# Design review: a minibinder against carbamoyl-phosphate synthase

An arginine on a helix marks this site on the glutamine-hydrolyzing carbamoyl-phosphate synthase from Bacillota. The starting 92-residue minibinder surrounds it with backbone groups and acidic side chains, while its second and third helices lie across nearby target loops. All structures and outcomes here are computed, and none has been checked in the laboratory.

Target sequence: MKRYLILEDGSIYEGEGFGADCESSGEVVFTTGMTGYQEAITDQSYADQILVFTNPLIGNYGITLADYESLEPQIKGVVCHQVARHPDNWRMQTTLPKFLERLNIPGLQGIDTRELVKKLRIHGTLKGKITDSKENAVKIAQELKEKILLKV

Starting binder: SEEEKKREVVLYLLREIYDFLKNLPEYANTKFEDLLQYENYLLGLEEVEELLEFVKQMYLSYADDEEEEKIEEYMEGLKQSTTFEELYNYVN

Predicted starting complex, target first:
């Protein structure tokens, strides 16, 4: 399924959706650490943010937290180059896509995250929206600039 | 065995990526264990092309623009191998 990340500067990134089938908006930030994606996604310091992974692959070991059903990550979305749909880990409880789907968190893969991270390094952060249509991208970018669409 | 050769080539390539990252100031604290998170996933890949695409994307994710040509030349050498045994022989 095609899905888009639209930034307040008008940039449009096209990819494939995973996780929840919903739209979401927030400040777009990136992580460069080699730490596991599971720890980053559950880190409350990323509350209300769309998290971009520099790692070219996430989801490779699924979700291994024993009490994952009681976790409530506060991120607004996940953006990456590739998500593993068939992780190889006998200890996993579920997959990353299924975990995000349960939590109503949208994901976006197939993005040129190298280019996106370079942009974010220059600007710091940019407001963005994960959406299923680029039809109104100009209007969406304008609304993001005005900050009236951001929720706490 | 064939499976041992595949594992050795996977570990070799993860070691090469690790050495590359260690030489970057931002990633100098990278541990080889950080790369081992990918081992089991990579051993499950059926095609050499899938492994080499992962390797390419690892380098490109962290490389400066100036390193792209060297990475593509390095990858072109590896891509001459079409089986895991051929790749194993190439890197030894």
């Amino acid at each position: 399924m095609k899905r888009y990340l639209i930034l307040e500067d008008g940039s449009i990134y096209e990819g494939e959706g995973f996780g929840a089938d919903c739209e979401s908006s927030g400040e777009v930030v990136f992580t460069t650490g080699m730490t596991g994606y599971q720890e980053a996604i559950t880190d409350q310091s990323y509350a209300d943010q769309i998290l971009v992974f520099t790692n070219p692959l996430i989801g490779n070991y699924g979700i291994t937290l024993a009490d994952y059903e009681s976790l409530e990550p506060q991120i607004k979305g996940v953006v990456c180059h590739q998500v593993a749909r068939h992780p190889d880990n006998w200890r996993m409880q579920t997959t990353l896509p299924k975990f995000l789907e349960r939590l109503n968190i949208p994901g976006l893969q197939g993005i040129d995250t190298r280019e996106l991270v370079k942009k974010l390094r220059i600007h710091g952060t940019l407001k963005g929206k994960i959406t299923d249509s680029k039809e109104n991208a100009v209007k969406i970018a304008q609304e993001l600039k005005e900050k009236i669409l951001l929720k706490v | 065995s064939e499976e041992e050769k595949k594992r050795e080539v996977v570990l070799y390539l993860l070691r090469e990526i690790y050495d590359f990252l260690k030489n970057l100031p931002e990633y100098a604290n990278t541990k080889f264990e950080d790369l081992l998170q990918y081992e089991n996933y990579l051993l499950g890949l059926e095609e050499v092309e899938e492994l080499l695409e992962f390797v390419k994307q690892m380098y490109l994710s962290y490389a400066d623009d100036e390193e792209e040509e060297k990475i593509e030349e390095y990858m072109e050498g590896l891509k001459q191998s079409t089986t895991f045994e051929e790749l194993y022989n190439y890197v030894n």

The arginine is target R114, and the loops present M34, P56, L57 and N60. Each mutant is made from the current lead and compared with it, beginning with the starting binder.

## Y41R and Q57L

Swapping Y41 for arginine and Q57 for leucine gives a large predicted loss. In the lead, Y41 on helix 2 rests against target L57, N60 and A84, and Q57 on helix 3 meets target P56 and H81. The mutant has no reliable placement. A charge may suit the tyrosine's partly nonpolar surroundings poorly, but neither swap is tested alone.

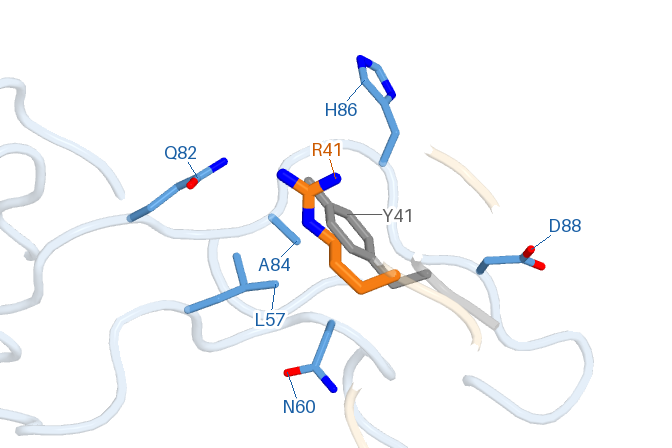
Y41R laid onto the earlier design's pose, with the old side chain gray, the new one orange and target L57, N60, A84 and their neighbors blue. Only one of the repeated predictions is pictured each time, with dashes for its possible hydrogen bonds; some don't hold up in repeat predictions, and the text doesn't count them.

## Y41L and L60I

The mutant with Y41L and L60I ranks far lower. Leucine keeps position 41 hydrophobic but gives up the broad ring. On helix 3, where the L60 backbone hydrogen-bonds to target R114, isoleucine adds branching that helices tend to dislike. Either could matter, and the modelled complex is too uncertain to say which.

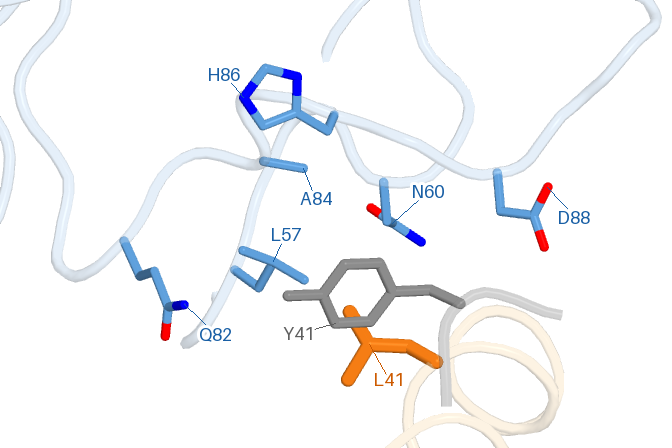
Y41L beside target L57, N60 and A84.

## S61D and Y62T

Together, S61D and Y62T come out far behind in the prediction. Both original helix 3 residues make only light contact, S61 with target T54 and P56, and Y62 with target T32, M34, T54 and N55. No dependable arrangement emerges for the mutant, and these faint contacts do not explain so large a loss.

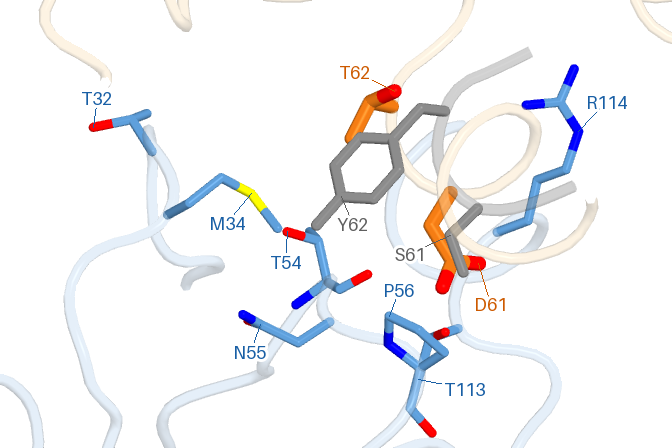
S61D and Y62T among target T32, M34, T54, N55 and P56.

## L60H

L60H alone leaves the ranking about level, so the lead stays. Histidine keeps the backbone hydrogen bond to target R114, lays its ring against that arginine and hydrogen-bonds to target D112. A polar ring fits these charged neighbors, yet the added contacts bring no clear predicted benefit.

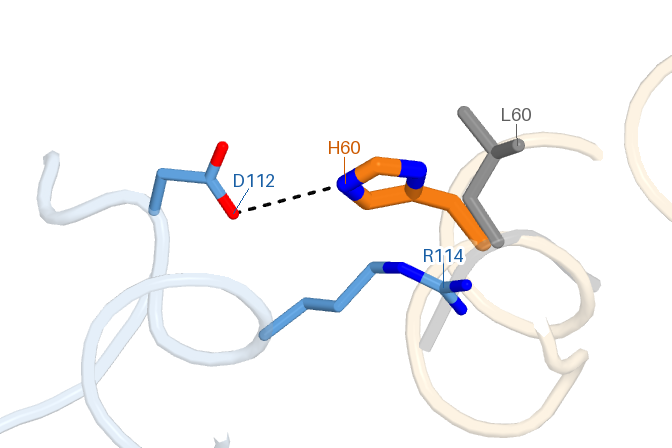
L60H next to target D112 and R114.

## M58R and D65E

With M58R and D65E, the modelled interaction gets much weaker. In the lead, M58 on helix 3 sits against target P56, and D65 on helix 4 forms salt bridges with target R114 and K118. The mutant cannot be positioned with confidence. A long, charged side chain against proline is a plausible problem, though the swaps are not separated here.

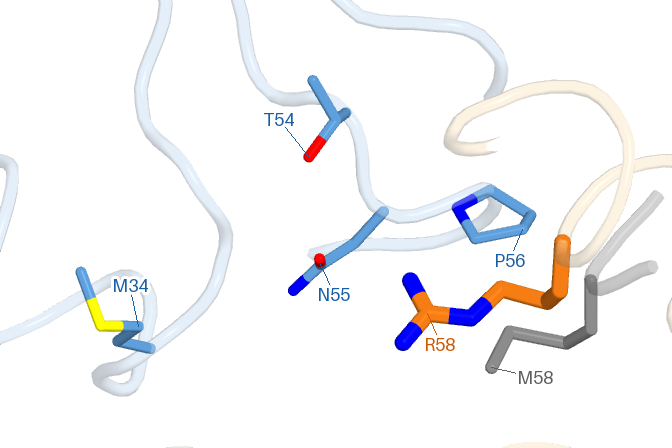
M58R near target M34, T54, N55 and P56.

## N40R and D64W

The pairing of N40R with D64W is computed to be unfavorable. N40 on helix 2 lies against target D88, which arginine only grazes despite its opposite charge. Loop position 64 keeps its hydrogen bond to target R114, a backbone interaction that tryptophan can also make. Elsewhere, binder Y38 and F54 gain target P56 and Q37 bonds to target N60, but Y38 and Y41 leave N60, and Y27 leaves target T32. This shift may underlie the loss.

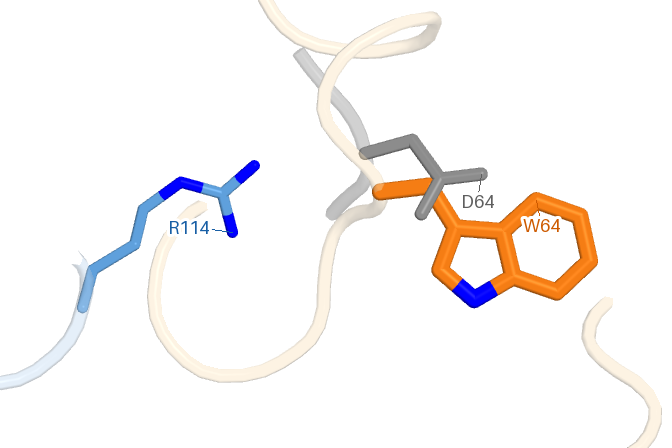
D64W beside target R114.

## D65E and E68D

Combining D65E and E68D yields a predicted gain, and both are carried forward. On helix 4, the longer E65 now pairs only with target K118, while the shorter D68 keeps the salt bridge to target R114. Charge is unchanged, so the benefit may lie in matching each acid's reach to its own partner. The result also casts more suspicion on M58R in the earlier mutant containing D65E.

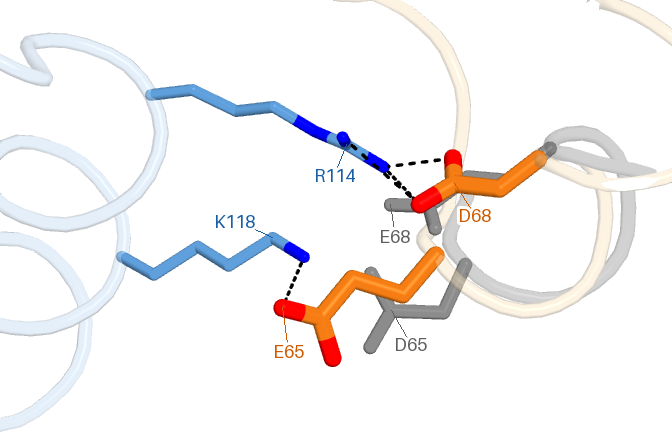
D65E and E68D with target R114 and K118.

## Y41N

On its own, Y41N ranks far below the current lead. The tyrosine's packing against target L57, N60 and A84 gives way to glancing contact with N60, H86 and D88. Binder Q37 gains a hydrogen bond to target N60, but binder E26, Y27 and D34 lose target R121, T32 and M34, respectively. Such distant losses from a single swap suggest that the ring helps seat the whole binder.

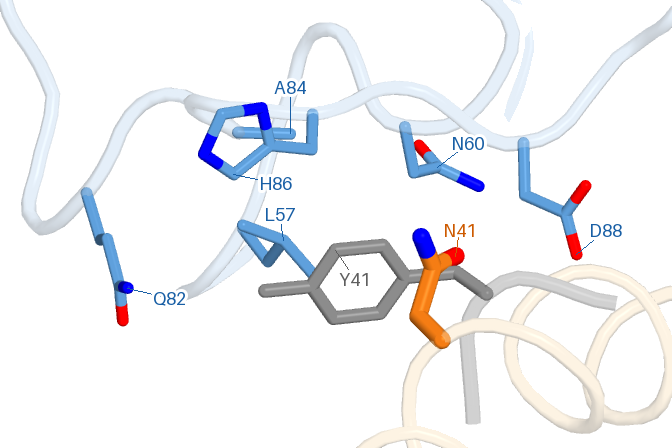
Y41N among target L57, N60, A84, H86 and D88.

## G44Y and Q57V

G44Y with Q57V produces a large predicted loss. G44 on helix 2 skims target D88, and the tyrosine replacing it finds no stable partner. Valine at binder position 57 keeps target H81 but no longer reaches P56. Binder Y41 trades target N60 for a hydrogen bond to Q82, Y62 moves from target T54 to P56, and D34 picks up target T35. Either the added bulk or the shortened reach could drive this rearrangement.

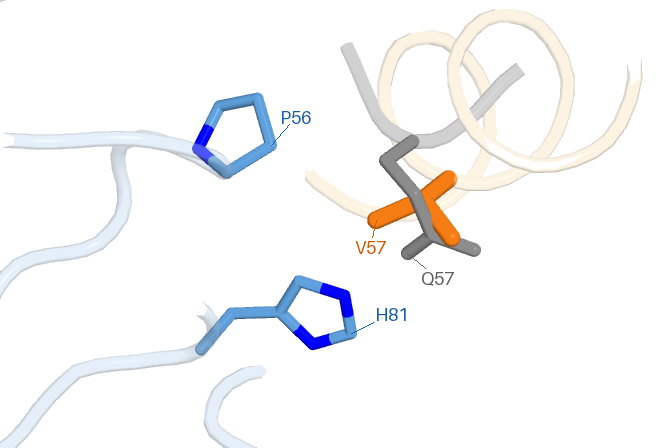
Q57V next to target P56 and H81.

## M58A

The single swap M58A comes out ahead in the prediction and joins the lead. Alanine still touches target P56, and binder F54 now reaches it too. Binder Y38 adds a hydrogen bond to the backbone of target L57, and Y27 gains contact with target G33. A small side chain probably lets the helices settle closer, which would also fit the poor showing of the mutant with arginine here.

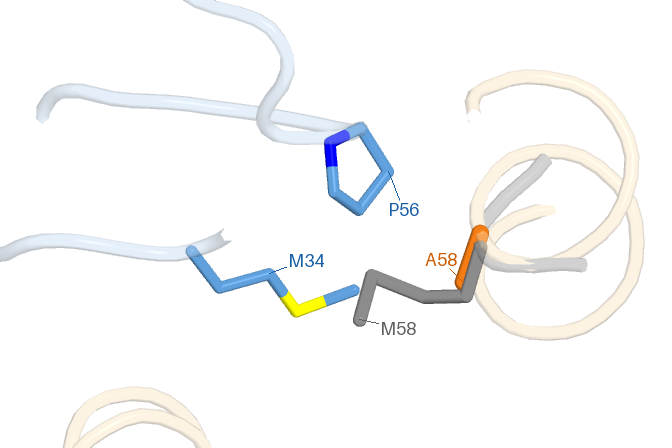
M58A near target M34 and P56.

## Y38Q and L60G

Introducing Y38Q and L60G is computed to be strongly unfavorable. In the lead, Y38 on helix 2 lies against target L57 and N60 and hydrogen-bonds to target N55 and the L57 backbone. Glutamine lacks that ring, while glycine may loosen the part of helix 3 that bonds to target R114. Both explanations are tentative, since the mutant's placement is unresolved.

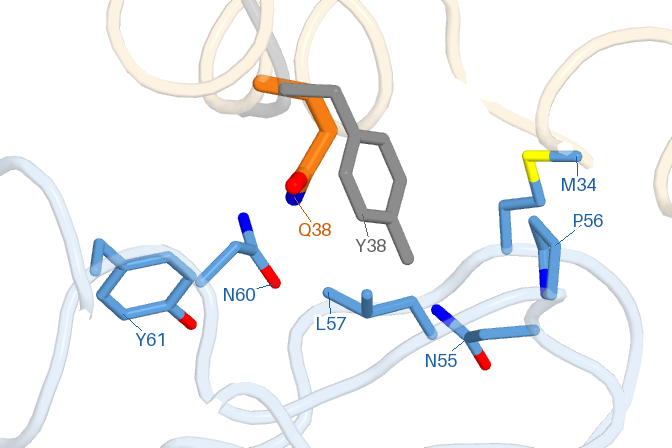
Y38Q laid onto the earlier design's pose, among target N55, P56, L57 and N60.

## E26D and Y41L

The mutant carrying E26D and Y41L falls far behind in the prediction. Aspartate shortens the loop side chain that forms a salt bridge with target R121, and leucine removes the ring facing target L57, N60 and A84. There is no trustworthy complex to inspect, but every mutant lacking Y41 has ranked far lower, making that swap the likelier cause.

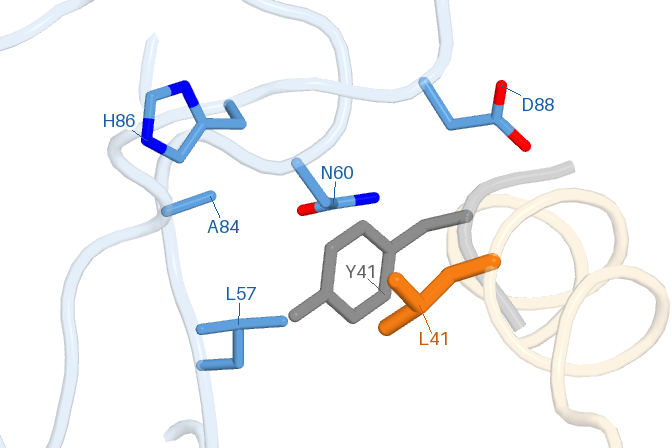
Y41L with target L57, N60, A84, H86 and D88.

## I17L and D34K

I17L plus D34K makes the modelled interaction much weaker. Both positions face target M34: position 17 on helix 1 loses its faint contact, and position 34 on helix 2 goes from packing to merely brushing it. Binder T30 gains target M34 and N40 gains target D88, but Y27 loses target T32, G33 and R121. The charge reversal or altered packing of helix 1 may displace this edge of the interface.

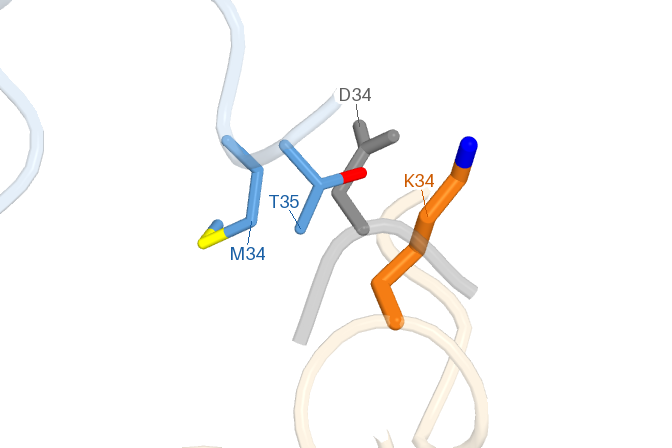
D34K beside target M34 and T35.

## Y38H and S61V

Y38H together with S61V ranks far lower. Histidine is aromatic but may be too short to reproduce the tyrosine's hydrogen bonds to target N55 and L57. Valine removes a hydroxyl and adds bulk close to target T54, P56, T113 and R114. The prediction settles on no convincing arrangement, so the cause remains open.

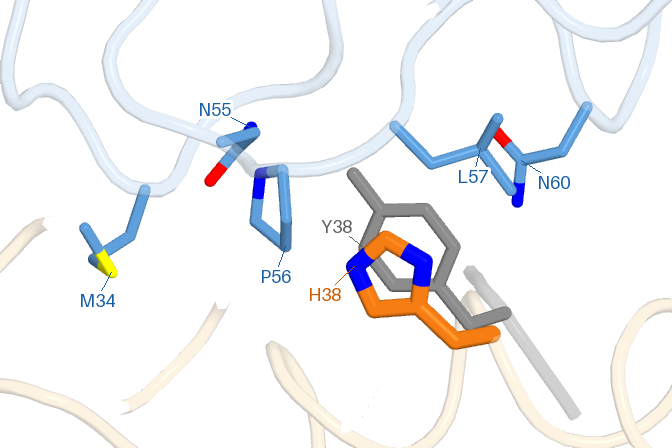
Y38H near target N55, P56, L57 and N60.

## Y27L and L60H

With Y27L and L60H, the modelled interaction gets stronger, and both swaps are kept. Leucine in the binder loop preserves contact with target T32 and G33 while giving up the tyrosine's hydrogen bond to R121. H60 again bonds to target D112, rests against R114 and keeps its backbone bond, now adding a side-chain hydrogen bond to that arginine. Binder S61 also bonds to the backbone of target T54. Since L60H was neutral in the starting binder, the gain could reflect Y27L, the pairing, or a better setting for histidine after the intervening swaps.

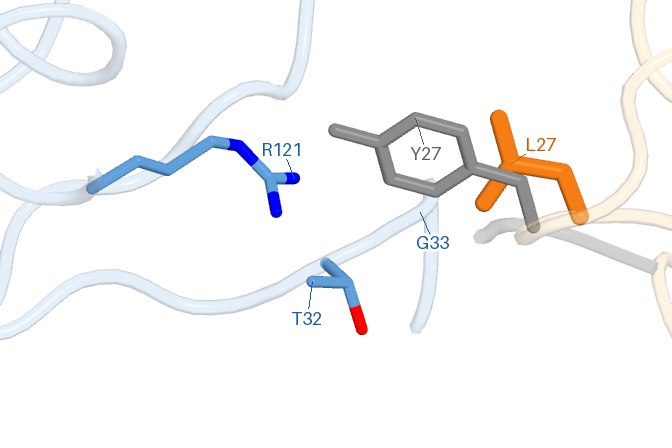
Y27L next to target T32, G33 and R121.

## The design with Y27L, M58A, L60H, D65E and E68D

This last lead is the best design overall. It ranks far above the starting binder, and its interface is predicted with confidence.

Final binder: SEEEKKREVVLYLLREIYDFLKNLPELANTKFEDLLQYENYLLGLEEVEELLEFVKQAYHSYADEEEDEKIEEYMEGLKQSTTFEELYNYVN

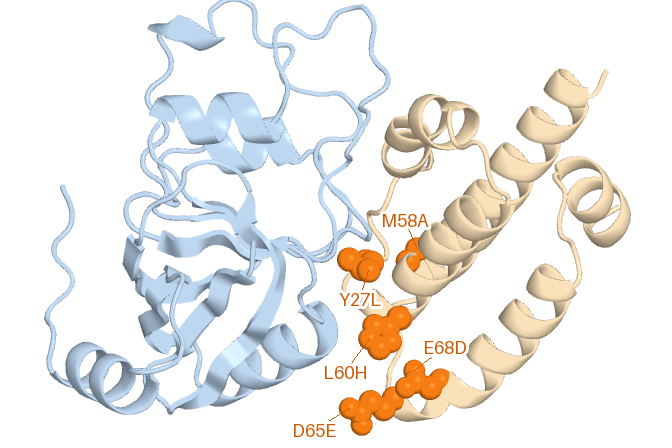
The whole final complex, with the target pale blue, the binder pale orange and the side chains that differ from the start as orange spheres.

## What the predictions favor

The predictions favor tyrosines at binder positions 38 and 41, lying against target L57 and N60. The evidence is firmest for Y41, as Y38 changes only alongside other swaps. Against target P56, they prefer a small alanine at binder position 58, flanked by F54 and Q57. Target M34 is enclosed by binder L21, D34, L35 and Y62, with L27 covering target T32 and G33 nearby. Binder Q37, Y38, S61 and Y62 supply polar groups that bond to the backbone of the target loops.

The target's basic residues are matched by acids, with binder E26 at R121, E65 at K118 and D68 at R114, and side-chain length appears to matter. Histidine at binder position 60 fits target D112 and R114, though it shows no benefit alone.

The models argue against removing the ring at position 41 or restoring bulk at 58. On the weaker evidence of paired swaps, they also discourage replacing Y38 or Y62, putting an aliphatic residue in place of Q57, or reversing the charge of D34.